The target is a peptidyl-prolyl cis-trans isomerase from Pseudomonadota.

Target sequence: MTADAIASTPSLPTVQQGSFLTLHYRLAGPAGDVINTFDEKPATLSVGTGELSPALEQRLIGLAEGTRATFELAAGEAFGERNPDMQQWVARKLLSELGDPDEEYAVGDVVEFPTPDGMGQYAGVVLQVSDDGAVRFDFNHPLAGVPVTFEVQLIGVL

Starting minibinder sequence: QFRFRKMRNATLNDIFYTFYKAYLGLGDIEDEEVAYQARYRAALMPAEAGEPLVRALIRLLRELAR

All structures and outcomes here are computed rather than measured, with each effect judged by comparing predicted interfaces.

What happens when L12V and F16L shrink two hydrophobic side chains in the binder's first helix?

Result: Predicted affinity increases, and this mutant becomes the incumbent, the design on which further mutations are made and against which they are judged. Valine at position 12 touches target V34 and P142, just as leucine does. Leucine at 16 gives up the phenylalanine's contact with target V34 but stays against H141 and P142. Elsewhere, binder F19, Y40 and L61 pick up target A123, A43 and F139, respectively. Smaller side chains may let the binder settle more closely, though neither mutation can be credited alone.

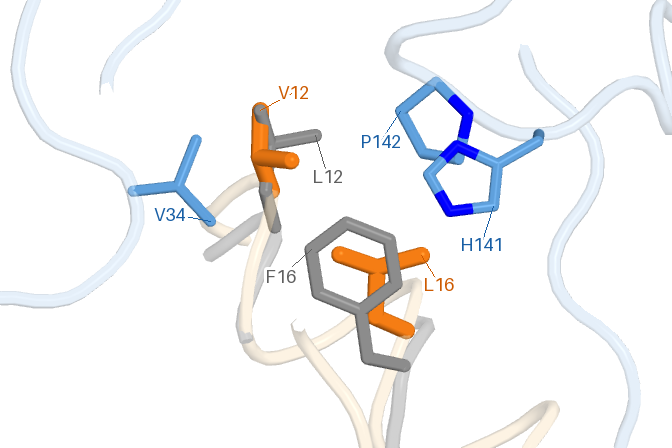
L12V and F16L beside target V34, H141 and P142, with old side chains in gray, new ones in orange and target residues in blue. The close-ups each come from a single predicted structure, whose polar contacts are dashed; some don't hold up in repeat predictions, and the text doesn't count them.

How does the binder respond to replacing two arginines, with R41H in its second helix and R55V in its third?

Result: Predicted affinity is about the same, so the incumbent stays. Histidine at 41 keeps the hydrogen bond to the backbone of target T44 but loses the one to its side chain. Valine at 55 has no steady partner, whereas the arginine rests on target M86. Neither lost interaction appears essential.

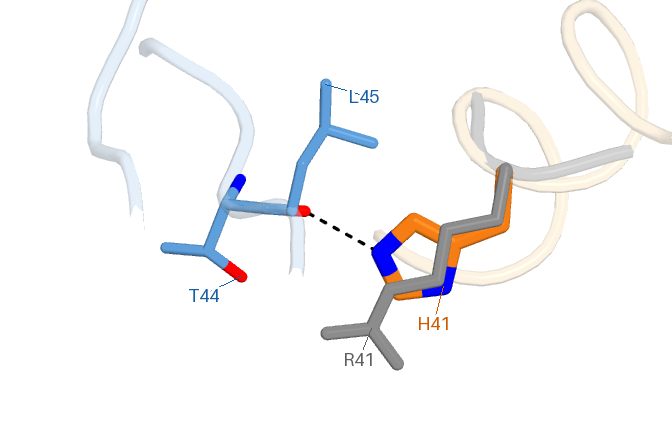
R41H next to target T44 and L45.

What if binder position 41 takes glutamine instead, R41Q, together with A47Y at the start of the third helix?

Result: The pair decreases predicted affinity and is set aside. Glutamine, like histidine, holds only the backbone hydrogen bond to target T44. Alanine at 47 sits against target F79 and H141, while tyrosine leaves F79, lies against N140 and H141, and bonds to the backbone of F139. Since a similar loss at 41 is tolerated in the previous mutant, the bulky ring at 47 is the likelier cause, despite its added hydrogen bond.

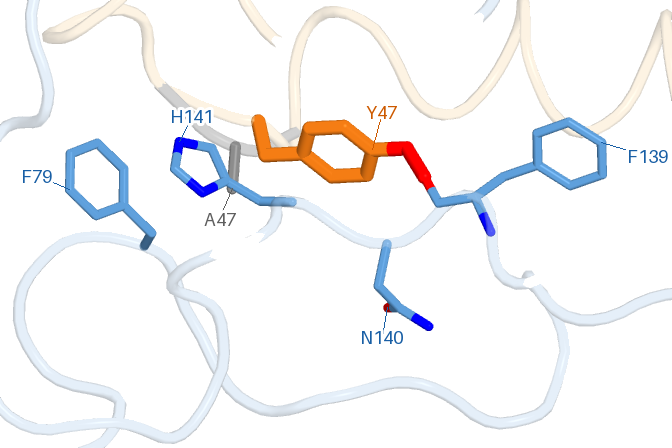
A47Y among target F79, F139, N140 and H141.

What comes of combining F4I, in the binder's N-terminal loop, with R62A in its third helix?

Result: There is no real change in predicted affinity, and neither mutation is kept. Isoleucine at 4 retains the backbone hydrogen bond with target L98 and the packing against L98 and F113, exchanging L95 and G99 for V111. Alanine at 62 gives up the arginine's hydrogen bond and packing with target Q88. This suggests that the hydrophobic patch accepts a branched side chain as well as a ring, and that the bond to Q88 is dispensable.

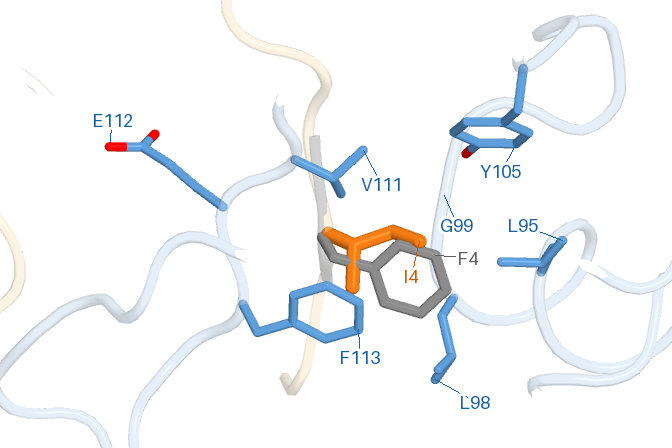
F4I with target L95, L98, G99, V111 and F113.

Does it matter if Y40V puts a short, branched side chain in place of a tyrosine in the binder's second helix?

Result: It does: predicted affinity increases, and Y40V joins the incumbent. Valine touches the same target residues as tyrosine, Y25, I35, T37 and A43, and its backbone still bonds to Y25. The tyrosine's hydrogen bond to target E40 disappears, while farther away binder L61 gains a contact with target Q88. A compact aliphatic group probably fits this largely nonpolar patch more easily than the ring. Hydrogen bonds to exposed carboxylates often contribute little, because water satisfies them too.

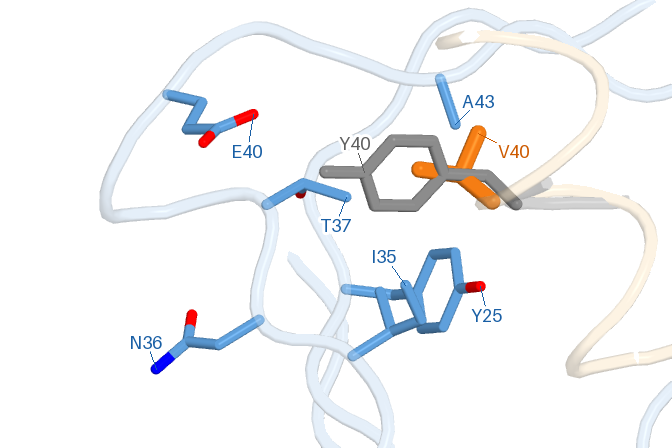
Y40V surrounded by target Y25, I35, T37, E40 and A43.

What is the effect of V54N, which places an amide in the binder's third helix?

Result: Predicted affinity decreases, so valine stays. The valine nestles among target M86, Y122 and F139, whereas asparagine reaches only M86. The two side chains are similar in size, which points to polarity and shape as the cause. An amide must shed water to enter such a hydrophobic site, and here it finds no hydrogen bond to the target in return.

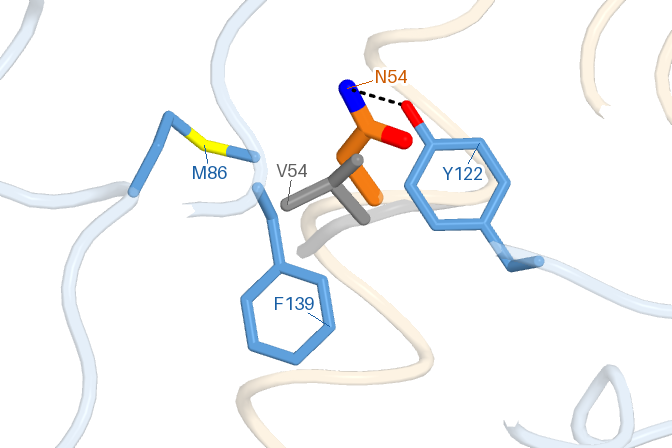
V54N facing target M86, Y122 and F139.

How does a mutant fare with F19I in the first helix and L64Y near the binder's C-terminus?

Result: It is level with the incumbent in predicted affinity and is not carried forward. Isoleucine at 19 leans on target Y122 as phenylalanine does, so that contact seems not to need a ring. Tyrosine at 64 keeps target L94 and adds L98, but other interactions lapse, including the one between binder L61 and target F113. The gains and losses may cancel, or each may simply be minor.

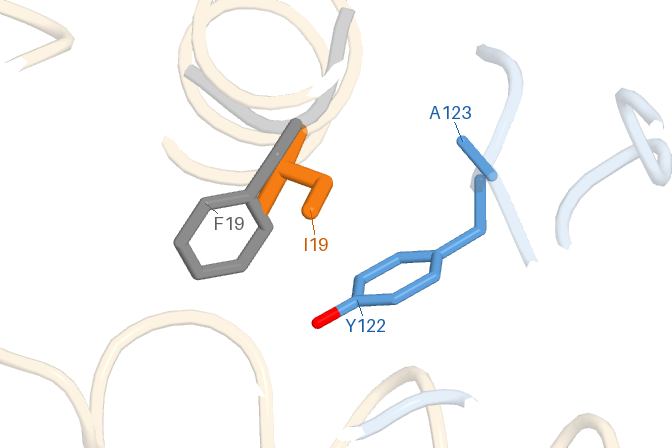
F19I alongside target Y122 and A123.

What do F4I and R62A do when tried again, now that the binder has valine at 40?

Result: Once more predicted affinity holds steady, and the incumbent is retained. Isoleucine loses target V90 and L95 and gains V111, while keeping L98, G99, F113 and the backbone bond to L98. Alanine at 62 again lets go of target Q88. The same outcome in two backgrounds supports the view that these positions have some latitude.

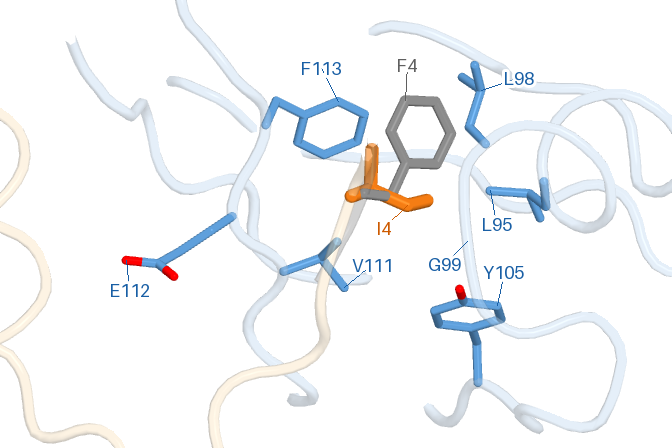
F4I near target L95, L98, G99, V111 and F113.

What follows from changing both ends of the binder at once, with R3K and L64S?

Result: Predicted affinity is essentially unchanged, and both mutations are dropped. Arginine at 3 bonds to the backbone of target G99, while lysine makes a backbone-to-backbone bond with L98 and lies against L98 and P114. Binder F2 moves off those two residues and onto target G99, D100 and P101, so the tip of the loop apparently has more than one workable arrangement. Serine at 64 still touches target L94, as leucine does.

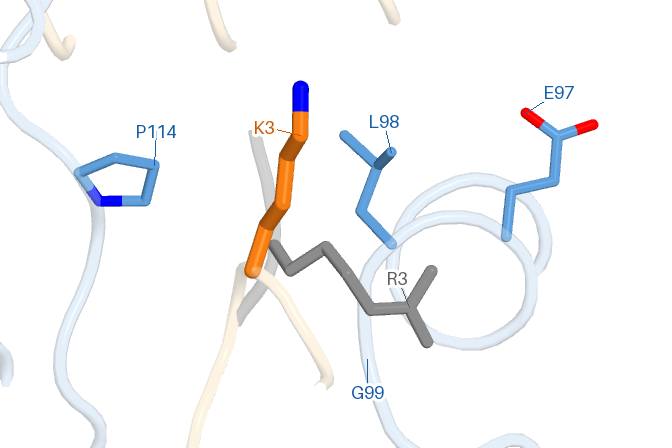
R3K by target E97, L98, G99 and P114.

What does P46T do to the loop linking the binder's second and third helices?

Result: The mutation leaves predicted affinity about where it is, and proline remains. Proline lies along target E51, L52 and S53. Threonine touches only E51 but forms a backbone hydrogen bond with it, and nearby binder L44 loses target L45 and L52. Replacing proline frees a backbone NH, and the new bond may offset the reduced packing.

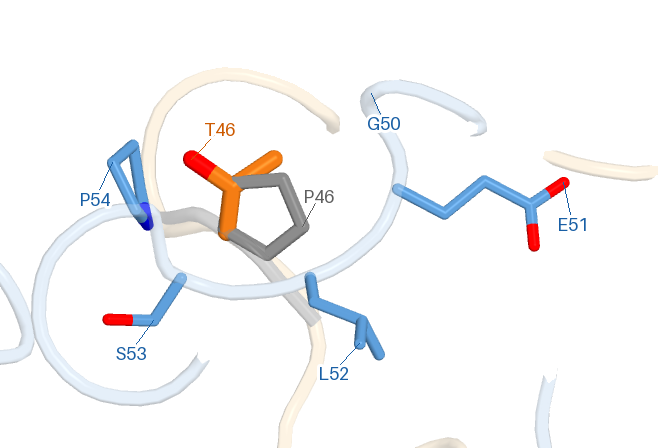
P46T along the target stretch from G50 to P54.

How is a negative charge in the binder's first helix, N13E, received?

Result: No appreciable shift in predicted affinity follows, so the incumbent keeps asparagine. Both side chains rest against target I35, and the glutamate forms no salt bridge with the target. Elsewhere, the salt bridge between binder R5 and target E112 is lost without evident cost.

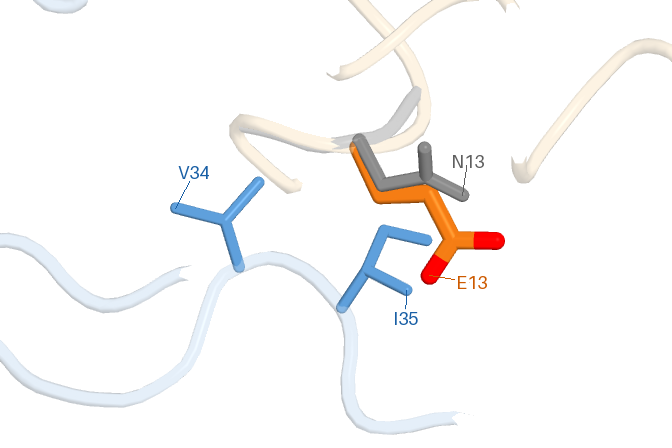
N13E beside target V34 and I35.

What about M7R in the binder's N-terminal loop, paired with V40L in its second helix?

Result: This mutant roughly matches the incumbent's predicted affinity and does not replace it. Arginine at 7 preserves the backbone bond with target V110, trading the methionine's packing on that residue for a salt bridge with E112. Leucine at 40 keeps its backbone bond to target Y25 and touches I35, T37 and A43, although it no longer packs against Y25. Unless the two mutations mask each other, position 40 accepts either aliphatic side chain.

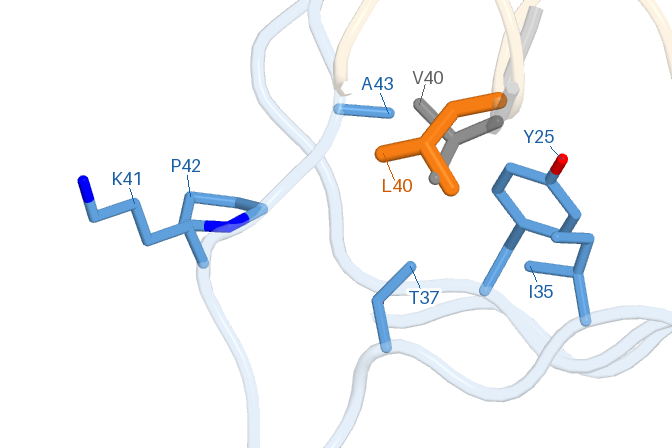
V40L amid target Y25, I35, T37 and A43.

What happens with L57P, midway along the binder's third helix?

Result: A decrease in predicted affinity follows, and leucine is retained. Leucine spans target F113, P116 and F139, whereas proline abandons these and touches only Y122. Proline also lacks the backbone NH needed for hydrogen bonding within a helix. Lost hydrophobic packing and a strained helix are both plausible causes, and this mutant cannot separate them.

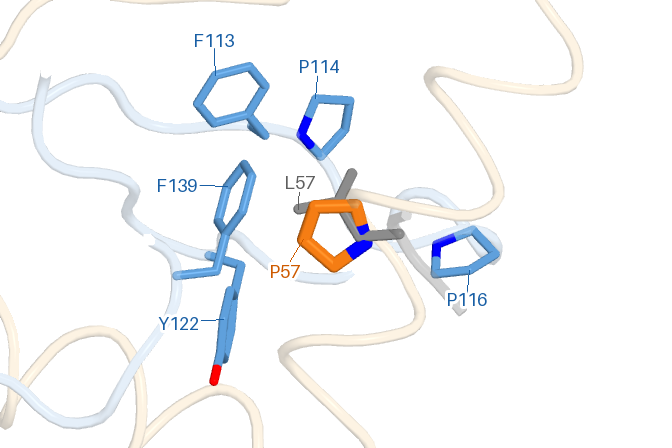
L57P with target F113, P116, Y122 and F139.

How do the neighbouring mutations F2M and R3L play out at the binder's N-terminus?

Result: Predicted affinity stays much the same, as does the incumbent. Methionine at 2 lies on target G99 and D100, away from the phenylalanine's site on L98 and P114. Leucine at 3 takes over that site and bonds to the backbone of L98, in place of the arginine's bond to G99. The shift resembles the one in the R3K mutant, suggesting that either binder position can cover this patch.

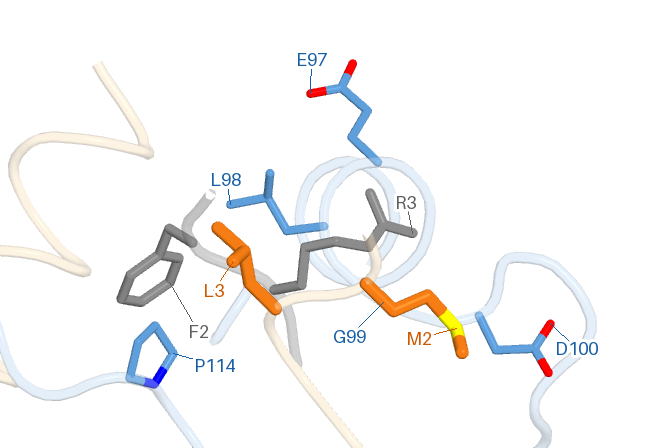
F2M and R3L near target L98, G99, D100 and P114.

What is the outcome of L26F, in the loop after the binder's first helix, combined with A47L in its third?

Result: Together they decrease predicted affinity, and neither is adopted. Position 26 only grazes target M119 with either side chain. Leucine at 47 keeps the alanine's contact with target F79 but loses H141, and adjacent binder P46 slips off target S53. Both mutants that enlarge residue 47 fare worse, which suggests that space there is limited, although each carries a second mutation.

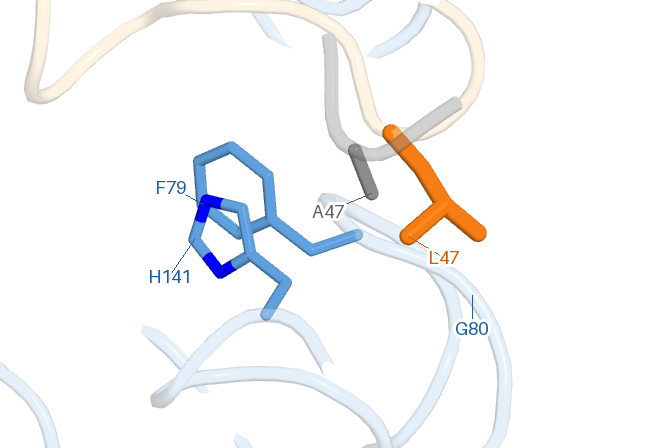
A47L next to target F79, G80 and H141.

Does R5H, in the binder's N-terminal loop, make a difference?

Result: Hardly any appears in predicted affinity, and arginine stays. Histidine loses the salt bridge with target E112 but maintains the backbone-to-backbone hydrogen bond with the same residue. As a single mutation, it is fairly direct evidence that the charge pair adds little in these predictions. The main-chain pairing, which many side chains can support, may be what matters here.

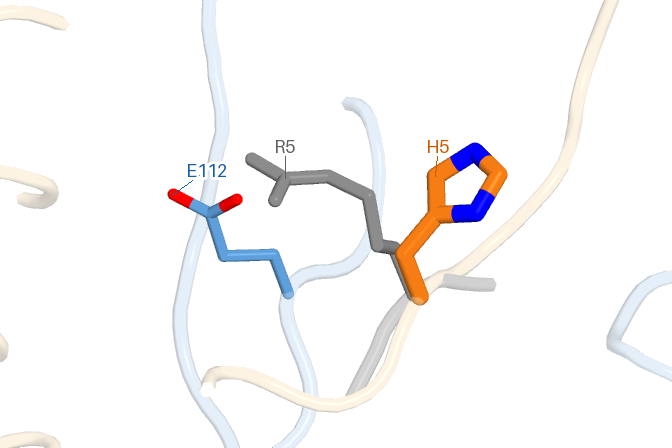
R5H opposite target E112.

What happens when F19N and Y23I replace two aromatic residues a turn apart in the binder's first helix?

Result: Predicted affinity increases, and both mutations enter the incumbent. Asparagine at 19 keeps the phenylalanine's contact with target Y122 and adds a hydrogen bond to the backbone of A123. Isoleucine at 23 also settles on Y122, whereas the tyrosine has no steady target contact. In addition, binder L53 gains target T115. Unlike the asparagine tried at 54, this one finds a polar partner, but the benefit could come from that bond, the new packing or both.

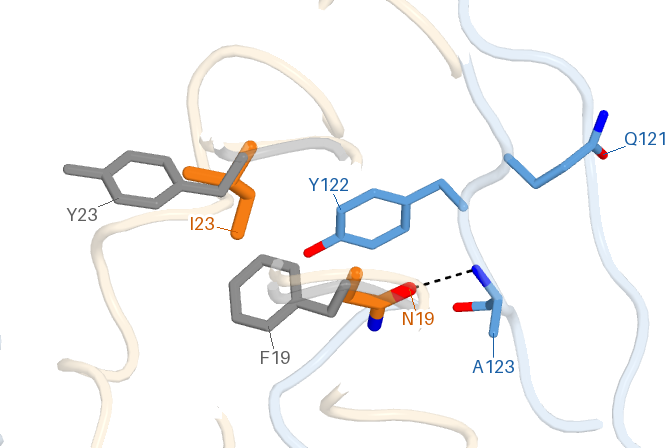
F19N and Y23I against target Q121, Y122 and A123.

The best design of the series carries L12V, F16L, F19N, Y23I and Y40V. Its predicted affinity is far higher than that of the starting design, and its interface is modelled with confidence.

Final sequence: QFRFRKMRNATVNDILYTNYKAILGLGDIEDEEVAYQARVRAALMPAEAGEPLVRALIRLLRELAR

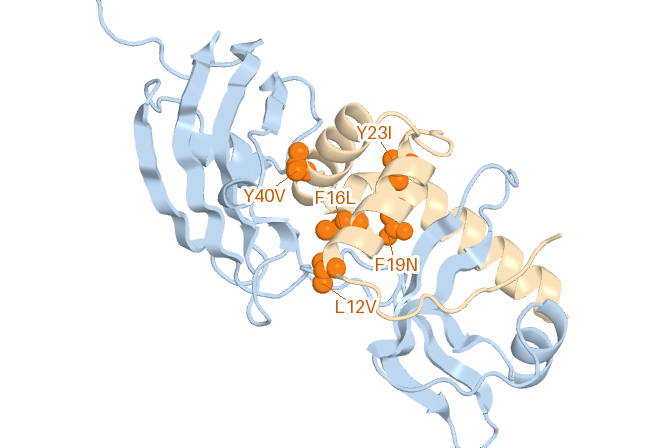
The whole final complex, with the target in pale blue, the binder in pale orange and the side chains that differ from the start as orange spheres.

Taken together, the predictions favor a binder that covers this target's hydrophobic patches with modestly sized nonpolar side chains. The clearest cases are in the third helix, with binder V54 against target M86, Y122 and F139, and binder L57 against target F113, P116 and F139. Binder I58 and L61 extend that face, though they are not varied here. Alanine is favored at binder position 47, beside target F79 and H141.

In the second helix, the predictions prefer valine to tyrosine at position 40, facing target Y25, I35, T37 and A43, and leucine appears acceptable too. Binder Q37 and L44, also unvaried, supply hydrogen bonds and packing nearby. In the first helix, the favored residues come as pairs: V12 with L16 around target P142, and N19 with I23 on target Y122, where the amide can reach the backbone of A123.

The binder's N-terminal loop pairs its backbone with target L98, V110 and E112 and tolerates varied side chains, with only hydrophobic ones tried at position 4. Arginine seems optional at binder positions 5, 41, 55 and 62. What the predictions advise against is an unpartnered polar group at 54, proline at 57, a return to tyrosine at 40 and, most likely, a bulky side chain at 47.